Researcher: The target is a LysR family transcriptional regulator from Actinomycetes, and the binder is a 78-residue minibinder.

Target sequence: MEIRQIECFLAVSESLSFRVAGESLGIGQPAVSGQVARLERELGQRLFERTSRVVRLTPAGQRLVPEARSILASVDRARAAVAVPGEPVSLRLGSSTGLGQRLDLLLETMNRTDPDVSVELGTYATTTRLDRVRSGQLDAAFVRGVETAAGLDVIPVWDDPLLVAMPTTHPAAGEASVDLAALASLPLWLVPRKANAPLVDLVMSACAAAGFEPTFGSRASKLPETLASIGNGGGWTVVYAPHAQQLRHERVAFRPVDPQVTMPTCVALQQGSRSRLLTRLIAACAEVRERADDQQS

Starting binder: MNIFERFEEALEEAARTMRDPEELMRYARSLYEEAKRYLRENLRSLTPEERRSFRRFQSFYNTLMERMGGYYGDMWWA

The predicted pose of the binder on its target:
Amino acid sequence: MEIRQIECFLAVSESLSFRVAGESLGIGQPAVSGQVARLERELGQRLFERTSRVVRLTPAGQRLVPEARSILASVDRARAAVAVPGEPVSLRLGSSTGLGQRLDLLLETMNRTDPDVSVELGTYATTTRLDRVRSGQLDAAFVRGVETAAGLDVIPVWDDPLLVAMPTTHPAAGEASVDLAALASLPLWLVPRKANAPLVDLVMSACAAAGFEPTFGSRASKLPETLASIGNGGGWTVVYAPHAQQLRHERVAFRPVDPQVTMPTCVALQQGSRSRLLTRLIAACAEVRERADDQQS
Amino acid sequence: MNIFERFEEALEEAARTMRDPEELMRYARSLYEEAKRYLRENLRSLTPEERRSFRRFQSFYNTLMERMGGYYGDMWWA
């Protein structure tokens, strides 16, 4: 089994076209087809089904995709391990949305302290991020409200306060901070629990501690629509404080919660992995935490 | 002005003037892919200044796309 065969297999799996795969690899379509055919013979399984017009993965091909990606990630790591000192290295970093100022500070810090590191940032759902760290497709990922994950080390880096987004016309909007009980009569706009259990559980727990059980508004999907509904007097939601710094709406007020409600943010990486690159990432996150704590105090 | 500084300037102008967020994100991705292609093709000949300029452009791209996803994307709580 050869690295070139795996490259050809993945290229075809992504485009579902031997011609497009050939173009992406800079070789002819017959060469791609020959490499895939050799791989199929060696594995004793067809990886693609072909008709005169359609290319699709077989069940065996579908199972091979994550393993093939892991193989190529390992090849890339092997090349990086022998790279000349001072040659640029890539940090493949997974993120959620809503890091806001935390991301700005992290990238600024990394540019200053580790000028030979290039950050390749991707945004994915939490399950996908964790799976890609497990497979080696990502070097690390940010996750929120996760204490443990199978096969991964989960390292706390900072806590993000929640703010309430509410109508500017609500009496609580005139206060420096908000007791959630003041919002008990307004519908709460929040994603379903299955979409983000840590956030939903944190908010529900905070409401219970404030003495009420919220009623839910319509399912939230996009922030502009949610903010517009809130601004028309239609409810409230929560936003992470560093994300809220980037938001503006004429009819929506953003206020801290009292008592404070925070979401832990962590970095997930392969269990036992402590490369120089990952050590530098964790150090940069610690600097980001210190700078943000100073600004909040 | 090196090529990465030109990419950064183009994206800054687009961020100020484009009104359609999906069009802006598509344009930003196209600039970023072009910048990455240029980097790969010229890896051994780039000056330290050019490498720093690429990292500045990449950082701007990363923050812009994260902000756009956090506002216009379906996963703003994810």

Where do they meet?

Modeller: The site spans a target strand around Val119 to Leu121, a helix bearing Leu103, the Ser96 to Gly100 loop, and a patch including Leu223, Pro224 and His243. The binder presents its second and third helices and its tail loop. All structures and binding effects here are inferred by computation, not measured.

Researcher: Do Asn62Glu and Gly70Pro leave the binder better or worse than the start?

Modeller: Far worse, by prediction. In helix 3, Asn62 hydrogen-bonds to the target's Val119 backbone, and the Gly70 backbone bonds to target His243. The variant has no reliable placement, so its contacts are unknown. Proline may distort the helix, and glutamate cannot donate a hydrogen bond as asparagine can.

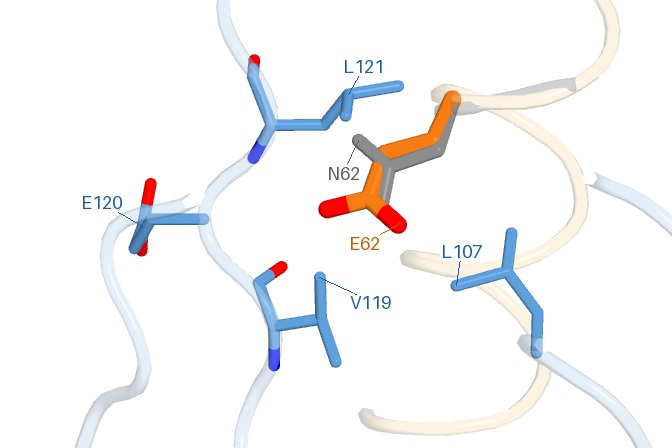
Asn62Glu laid onto the earlier pose near target Val119 and Leu121, with the old side chain gray, the new one orange and target residues blue. Only one of the repeated predictions is pictured each time, with dashes for its possible hydrogen bonds; a bond that most other predictions lack is treated as absent in the text.

Researcher: Weaker or stronger: the binder with Gly70Ala and Ala78Asn?

Modeller: Much stronger in the model, making this the best design so far. Ala70 rests against target His243 in place of glycine's backbone bond, and alanine generally steadies a helix. In the tail, Ala78 only grazes the target, whereas Asn78 hydrogen-bonds to target Thr126 and, through its backbone, to Ser96. Either swap could supply the gain, and both carry forward.

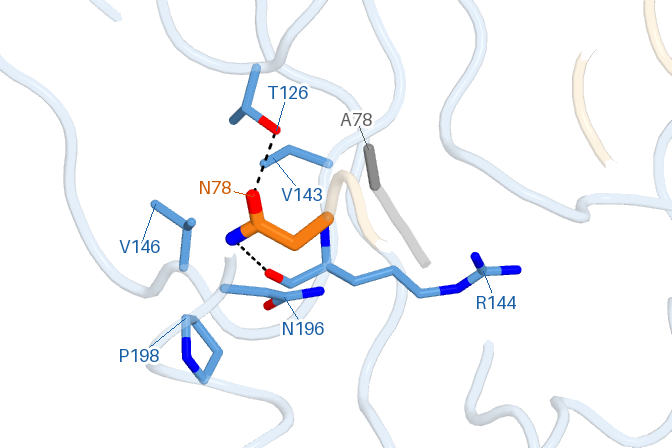
Ala78Asn with target Thr126, Arg144 and Asn196.

Researcher: If Lys36Ile and Arg44Glu were made, would binding suffer?

Modeller: Yes, predicted binding would suffer badly. Both sit in helix 2, where Lys36 forms a salt bridge with target Glu120 and Arg44 now just brushes target Val84. No dependable pose emerges. Removing two positive charges and adding a negative one may be costly near the target's acidic Glu120 and Glu87.

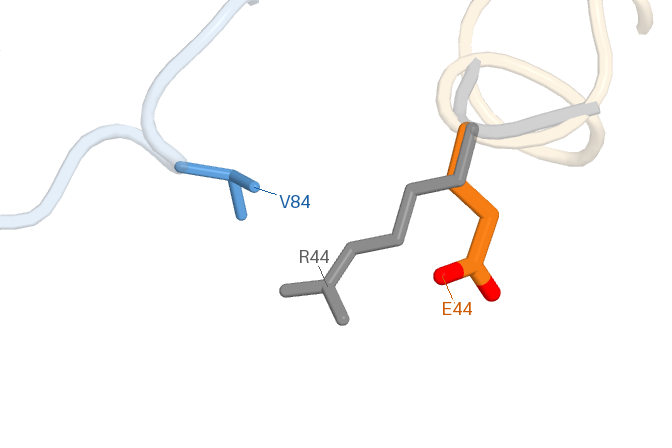
Arg44Glu laid onto the earlier pose beside target Val84.

Researcher: Are Phe54Tyr and Asn78Val better or worse than the best design so far?

Modeller: Worse, as modelled. Position 54 in helix 3 skims target Ser118 with either ring. Val78 gains a backbone hydrogen bond to target Tyr240 but gives up those to Ser96 and Thr126. Valine's side chain cannot hydrogen-bond, which makes the tail the likelier cause.

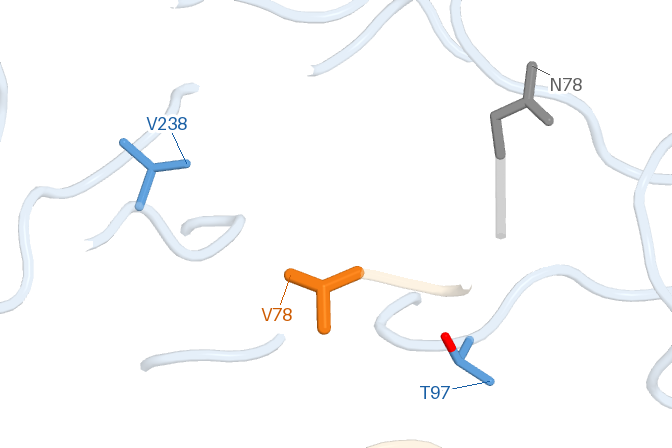
Asn78Val near target Thr97 and Val238, with the old binder laid onto the new pose.

Researcher: Weaker or stronger with Glu66Gln and Asn78Pro?

Modeller: Much weaker, the prediction says. Glu66 in helix 3 hydrogen-bonds to the backbone of target Gly98 and Leu99, and a carboxylate suits backbone NH groups well. Neutral Gln66 bonds to the target's Ser96 backbone instead. Pro78 loses asparagine's bonds, and binder Tyr32 and Ser59 lose theirs to target Glu120 and Asn111. A new salt bridge from binder Glu22 to target Lys222 apparently cannot compensate.

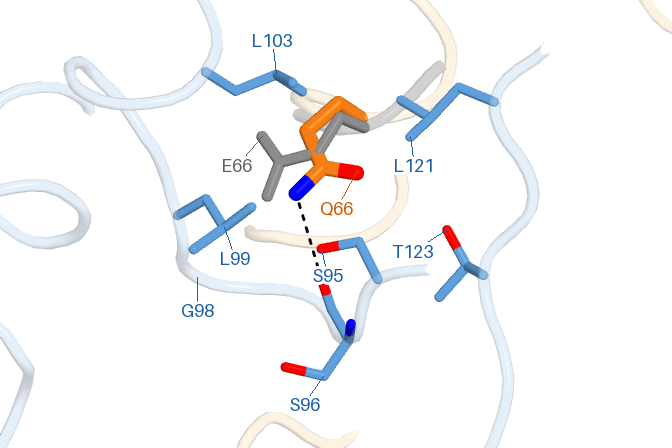
Glu66Gln with target Ser96, Gly98, Leu99 and Leu103.

Researcher: Would binding suffer with Arg56Asn and Asp74Gly?

Modeller: No, it is expected to hold steady. Arg56 in helix 3 has no lasting partner, and Asn56 hardly reaches target Asn111. Tail position 74 lies loosely by target Ser221 either way. Both seem peripheral, although binder Ala70 does lose its contact with target His243. Neither swap is kept.

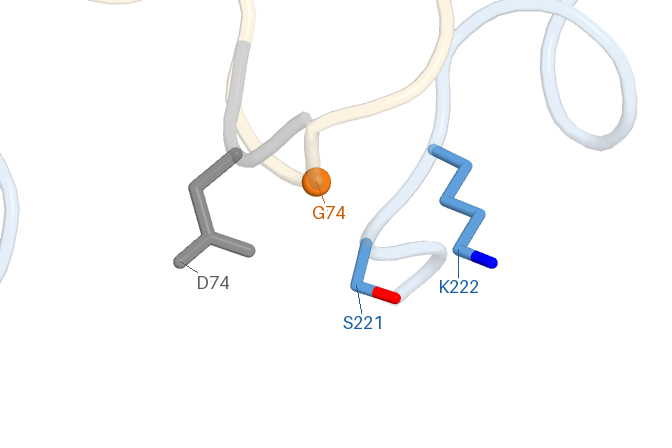
Asp74Gly beside target Ser221 and Lys222.

Researcher: Tell me whether Tyr32His and Gly73Trp leave binding better or worse.

Modeller: Far worse in the prediction. Tyr32 in helix 2 lies against target Glu120 and hydrogen-bonds to it, while Gly73 in the tail sits lightly by target Ser221 and Lys222. The variant cannot be placed with confidence. Histidine may fall short of Glu120, or the tail may need glycine's flexibility.

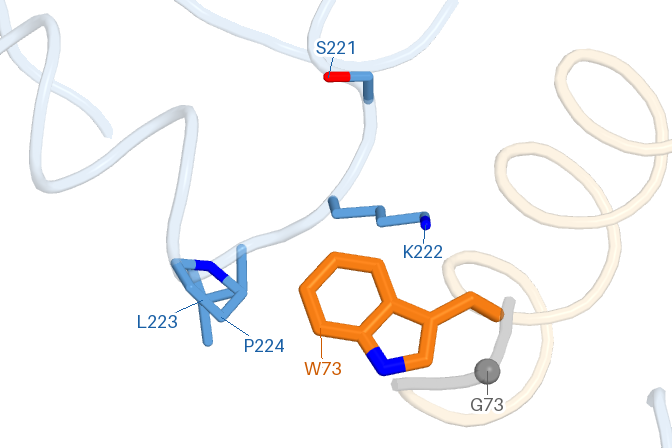
Gly73Trp with target Ser221 through Pro224.

Researcher: Is the binder weaker or stronger with Tyr71Met and Met75Gln?

Modeller: Weaker, as computed. Tyr71 in helix 3 covers target Leu223, Pro224 and Leu247, and Met71 no longer reaches Leu247. A broad ring may fill this hydrophobic patch better. In the tail, Gln75 settles against target Ala125 where Met75 makes only faint contacts, so its share is unclear.

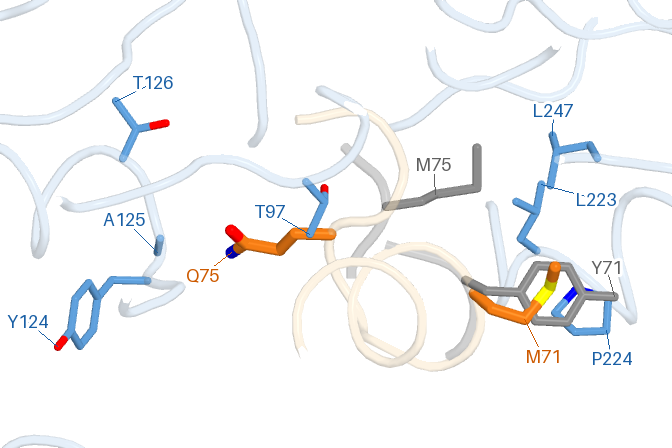
Tyr71Met and Met75Gln with target Ala125, Leu223, Pro224 and Leu247.

Researcher: If Ala70Ile and Gly73Ser were made, would binding suffer?

Modeller: Yes, modelled binding would fall sharply. No trustworthy pose remains to show what replaces alanine's contact with target His243. Branched isoleucine may be too bulky there, and serine may restrict a tail conformation that Gly73 allows.

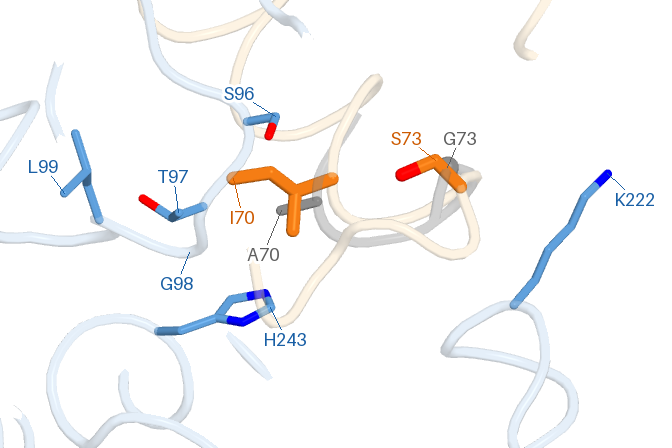
Ala70Ile and Gly73Ser with target Gly98, Lys222 and His243.

Researcher: Better or worse with Arg26Trp and Arg55Met?

Modeller: Neither; predicted binding looks about equal. In helix 2, Trp26 meets target Glu23, where Arg26 has no steady contact. In helix 3, Met55 gives up arginine's packing and hydrogen bond with target Pro115 and merely grazes Val119. Gain and loss may cancel, but the binder also sits differently, which clouds the comparison. Neither swap carries forward.

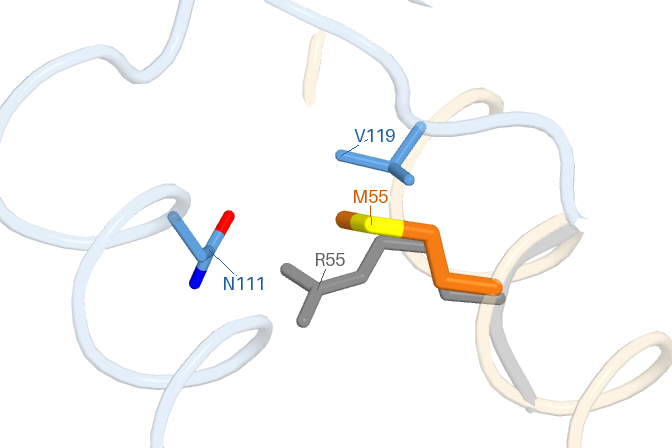
Arg55Met near target Asn111 and Val119, with the old binder laid onto the new pose.

Researcher: Weaker or stronger: the binder with Arg55Lys and Asn78Pro?

Modeller: Weaker, by prediction. Lys55 keeps the bond to the target's Pro115 backbone and adds others to Asn111 and the Val117 backbone. Pro78 nestles against target Thr97 and Tyr240 and makes a backbone bond to Asn196, but the bonds to Ser96 and Thr126 are gone. Their loss may outweigh the additions, as the Val78 variant also suggests.

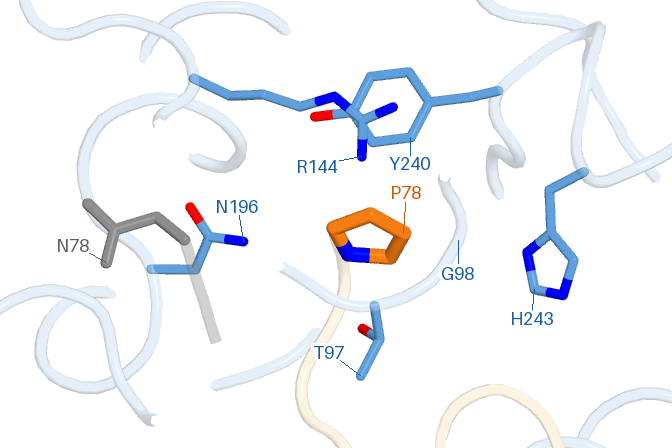
Asn78Pro near target Thr97, Asn196 and Tyr240, with the old binder laid onto the new pose.

Researcher: Would Glu66His and Arg67Pro make binding suffer?

Modeller: Yes, severely, in the model. His66 touches target Leu99 and Leu103 but trades the Gly98 and Leu99 backbone bonds for one to Ser96. Position 67 scarcely meets target Gln246 before or after, yet proline probably strains helix 3. Binder Tyr32 and Ser59 again lose their hydrogen bonds.

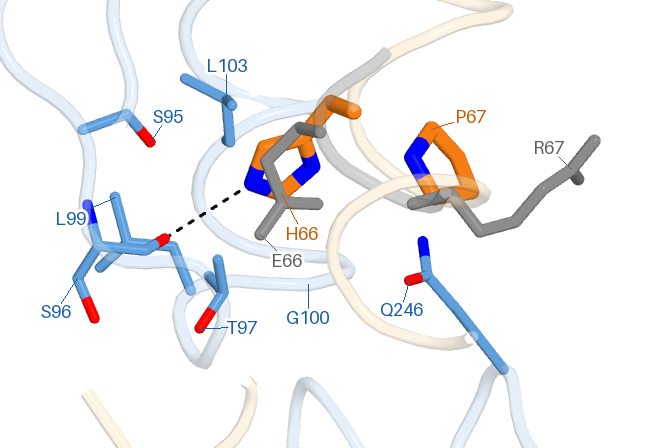
Glu66His and Arg67Pro with target Ser96, Leu99, Leu103 and Gln246.

Researcher: Do Phe54Leu and Glu66Phe leave binding better or worse?

Modeller: Far worse, as predicted. Leu54 loses a marginal contact with target Ser118. Phe66 packs widely, including against target Thr97, Leu103 and Leu121, but its ring cannot replace glutamate's hydrogen bonds. The binder shifts, and its Tyr32 and Lys36 let go of target Glu120. Extra packing seems a poor substitute for that polar anchoring.

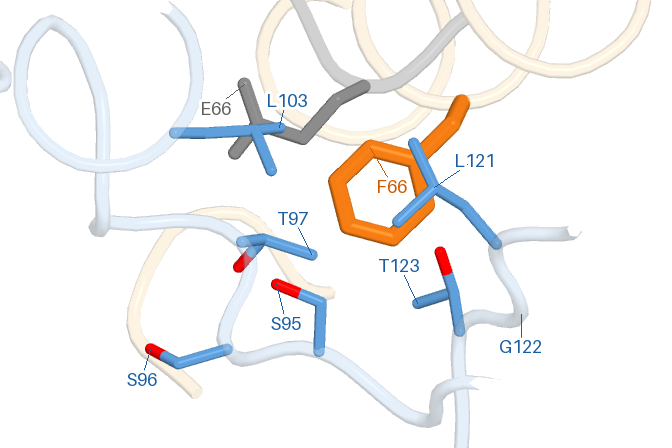
Glu66Phe with target Ser95, Thr97, Leu103 and Leu121.

Researcher: Weaker or stronger with Asn62His and Asp74Glu?

Modeller: Stronger in the prediction, and with both swaps this becomes the best design so far. His62 keeps asparagine's bond to the target's Val119 backbone, adds one to the Leu121 backbone, and lies against Glu120 as well as Leu121. Its ring offers both polar nitrogens and a flat face to the strand. Glu74 only skims target Ser221 and Lys222, so histidine is the likelier contributor, though no variant isolates it.

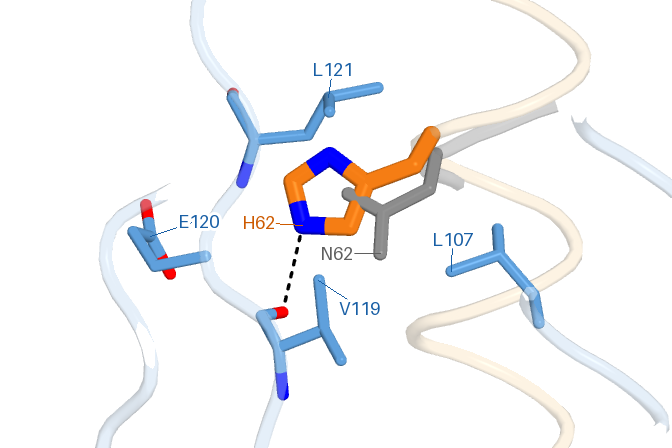
Asn62His with target Val119, Glu120 and Leu121.

Researcher: If Ala70Ser and Glu74Lys were made, would binding suffer?

Modeller: No, computed binding would hold steady. Ser70, still small, exchanges contact with target His243 for a hydrogen bond to the Gly98 backbone. Lys74 has no stable partner, suggesting that charge matters little there. The best design so far keeps Ala70 and Glu74.

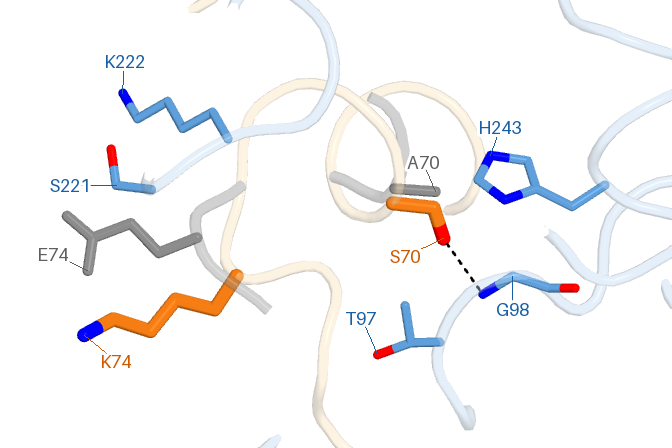
Ala70Ser and Glu74Lys with target Gly98, Ser221, Lys222 and His243.

Researcher: Tell me whether Glu66Leu and Gly73Tyr come out better or worse.

Modeller: Far worse, by prediction, with no credible bound arrangement. Leucine cannot make glutamate's bonds to target Gly98 and Leu99, and tyrosine puts bulk where glycine lies near target Ser221 and Lys222. Either could be responsible.

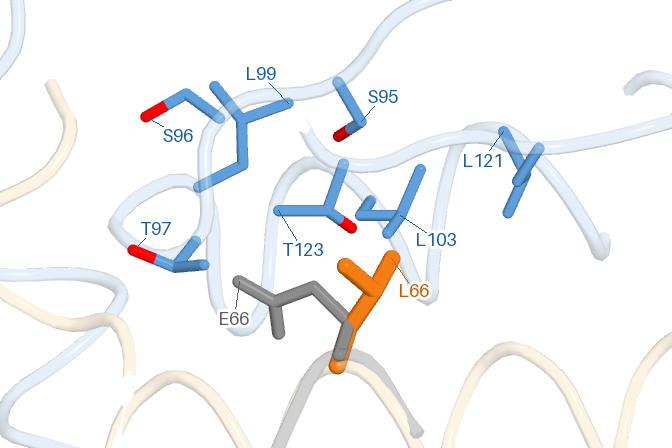
Glu66Leu with target Ser96, Leu99, Leu103 and Leu121.

Researcher: Weaker or stronger: the binder with Lys36His and His62Arg?

Modeller: Much weaker, as modelled. His36 touches target Glu120 but loses the salt bridge. Arg62 pairs with target Asp104 and gives up the backbone bonds to Val119 and Leu121. The pose shifts, and binder Tyr32 moves from target Glu120 to Leu121. The new charge pair seems not to repay the disturbed hold on the strand.

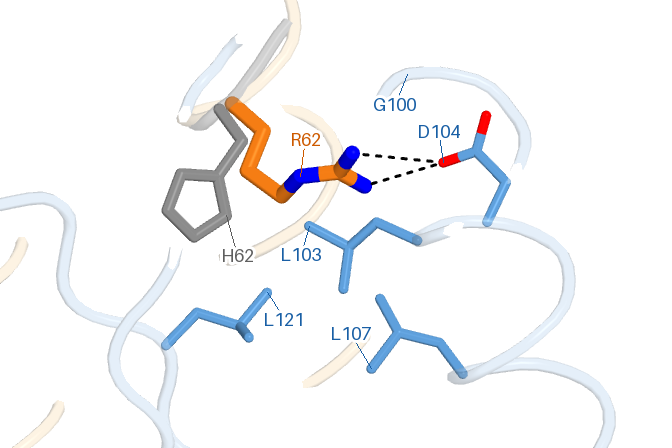
His62Arg near target Leu103, Asp104 and Leu121, with the old binder laid onto the new pose.

Researcher: Which design is best overall?

Modeller: The one carrying Asn62His, Gly70Ala, Asp74Glu and Ala78Asn. It is predicted to bind far better than the start, with a confidently modelled interface.

Its sequence: MNIFERFEEALEEAARTMRDPEELMRYARSLYEEAKRYLRENLRSLTPEERRSFRRFQSFYHTLMERMGAYYGEMWWN

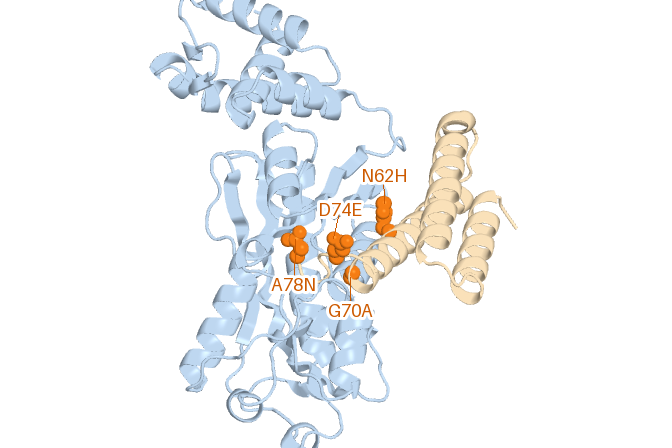
The whole final complex, target pale blue and binder pale orange, with side chains that differ from the start as orange spheres.

Researcher: What does this target want from a binder?

Modeller: The predictions favor hydrogen bonds to its exposed backbone: from binder Glu66 to the Gly98 and Leu99 loop, and from binder His62, alongside Gln58, to the strand at Val119 and Leu121. Binder Tyr32 and Lys36 hold target Glu120 with a hydroxyl and a positive charge. Further along, they favor a small residue such as alanine or serine at binder position 70, tyrosine at 71 over the hydrophobic patch, and asparagine at 78 reaching target Thr126. Binder positions 56 and 74 look tolerant.

They disfavor replacing the binder's Glu66, Lys36 or Gly73, putting glutamate or arginine at 62, adding bulk at 70, using valine or proline at 78, and placing proline in helix 3. Because the swaps come in pairs, each preference is an inference, best supported at Glu66, where every variant that replaces it is predicted to bind far worse.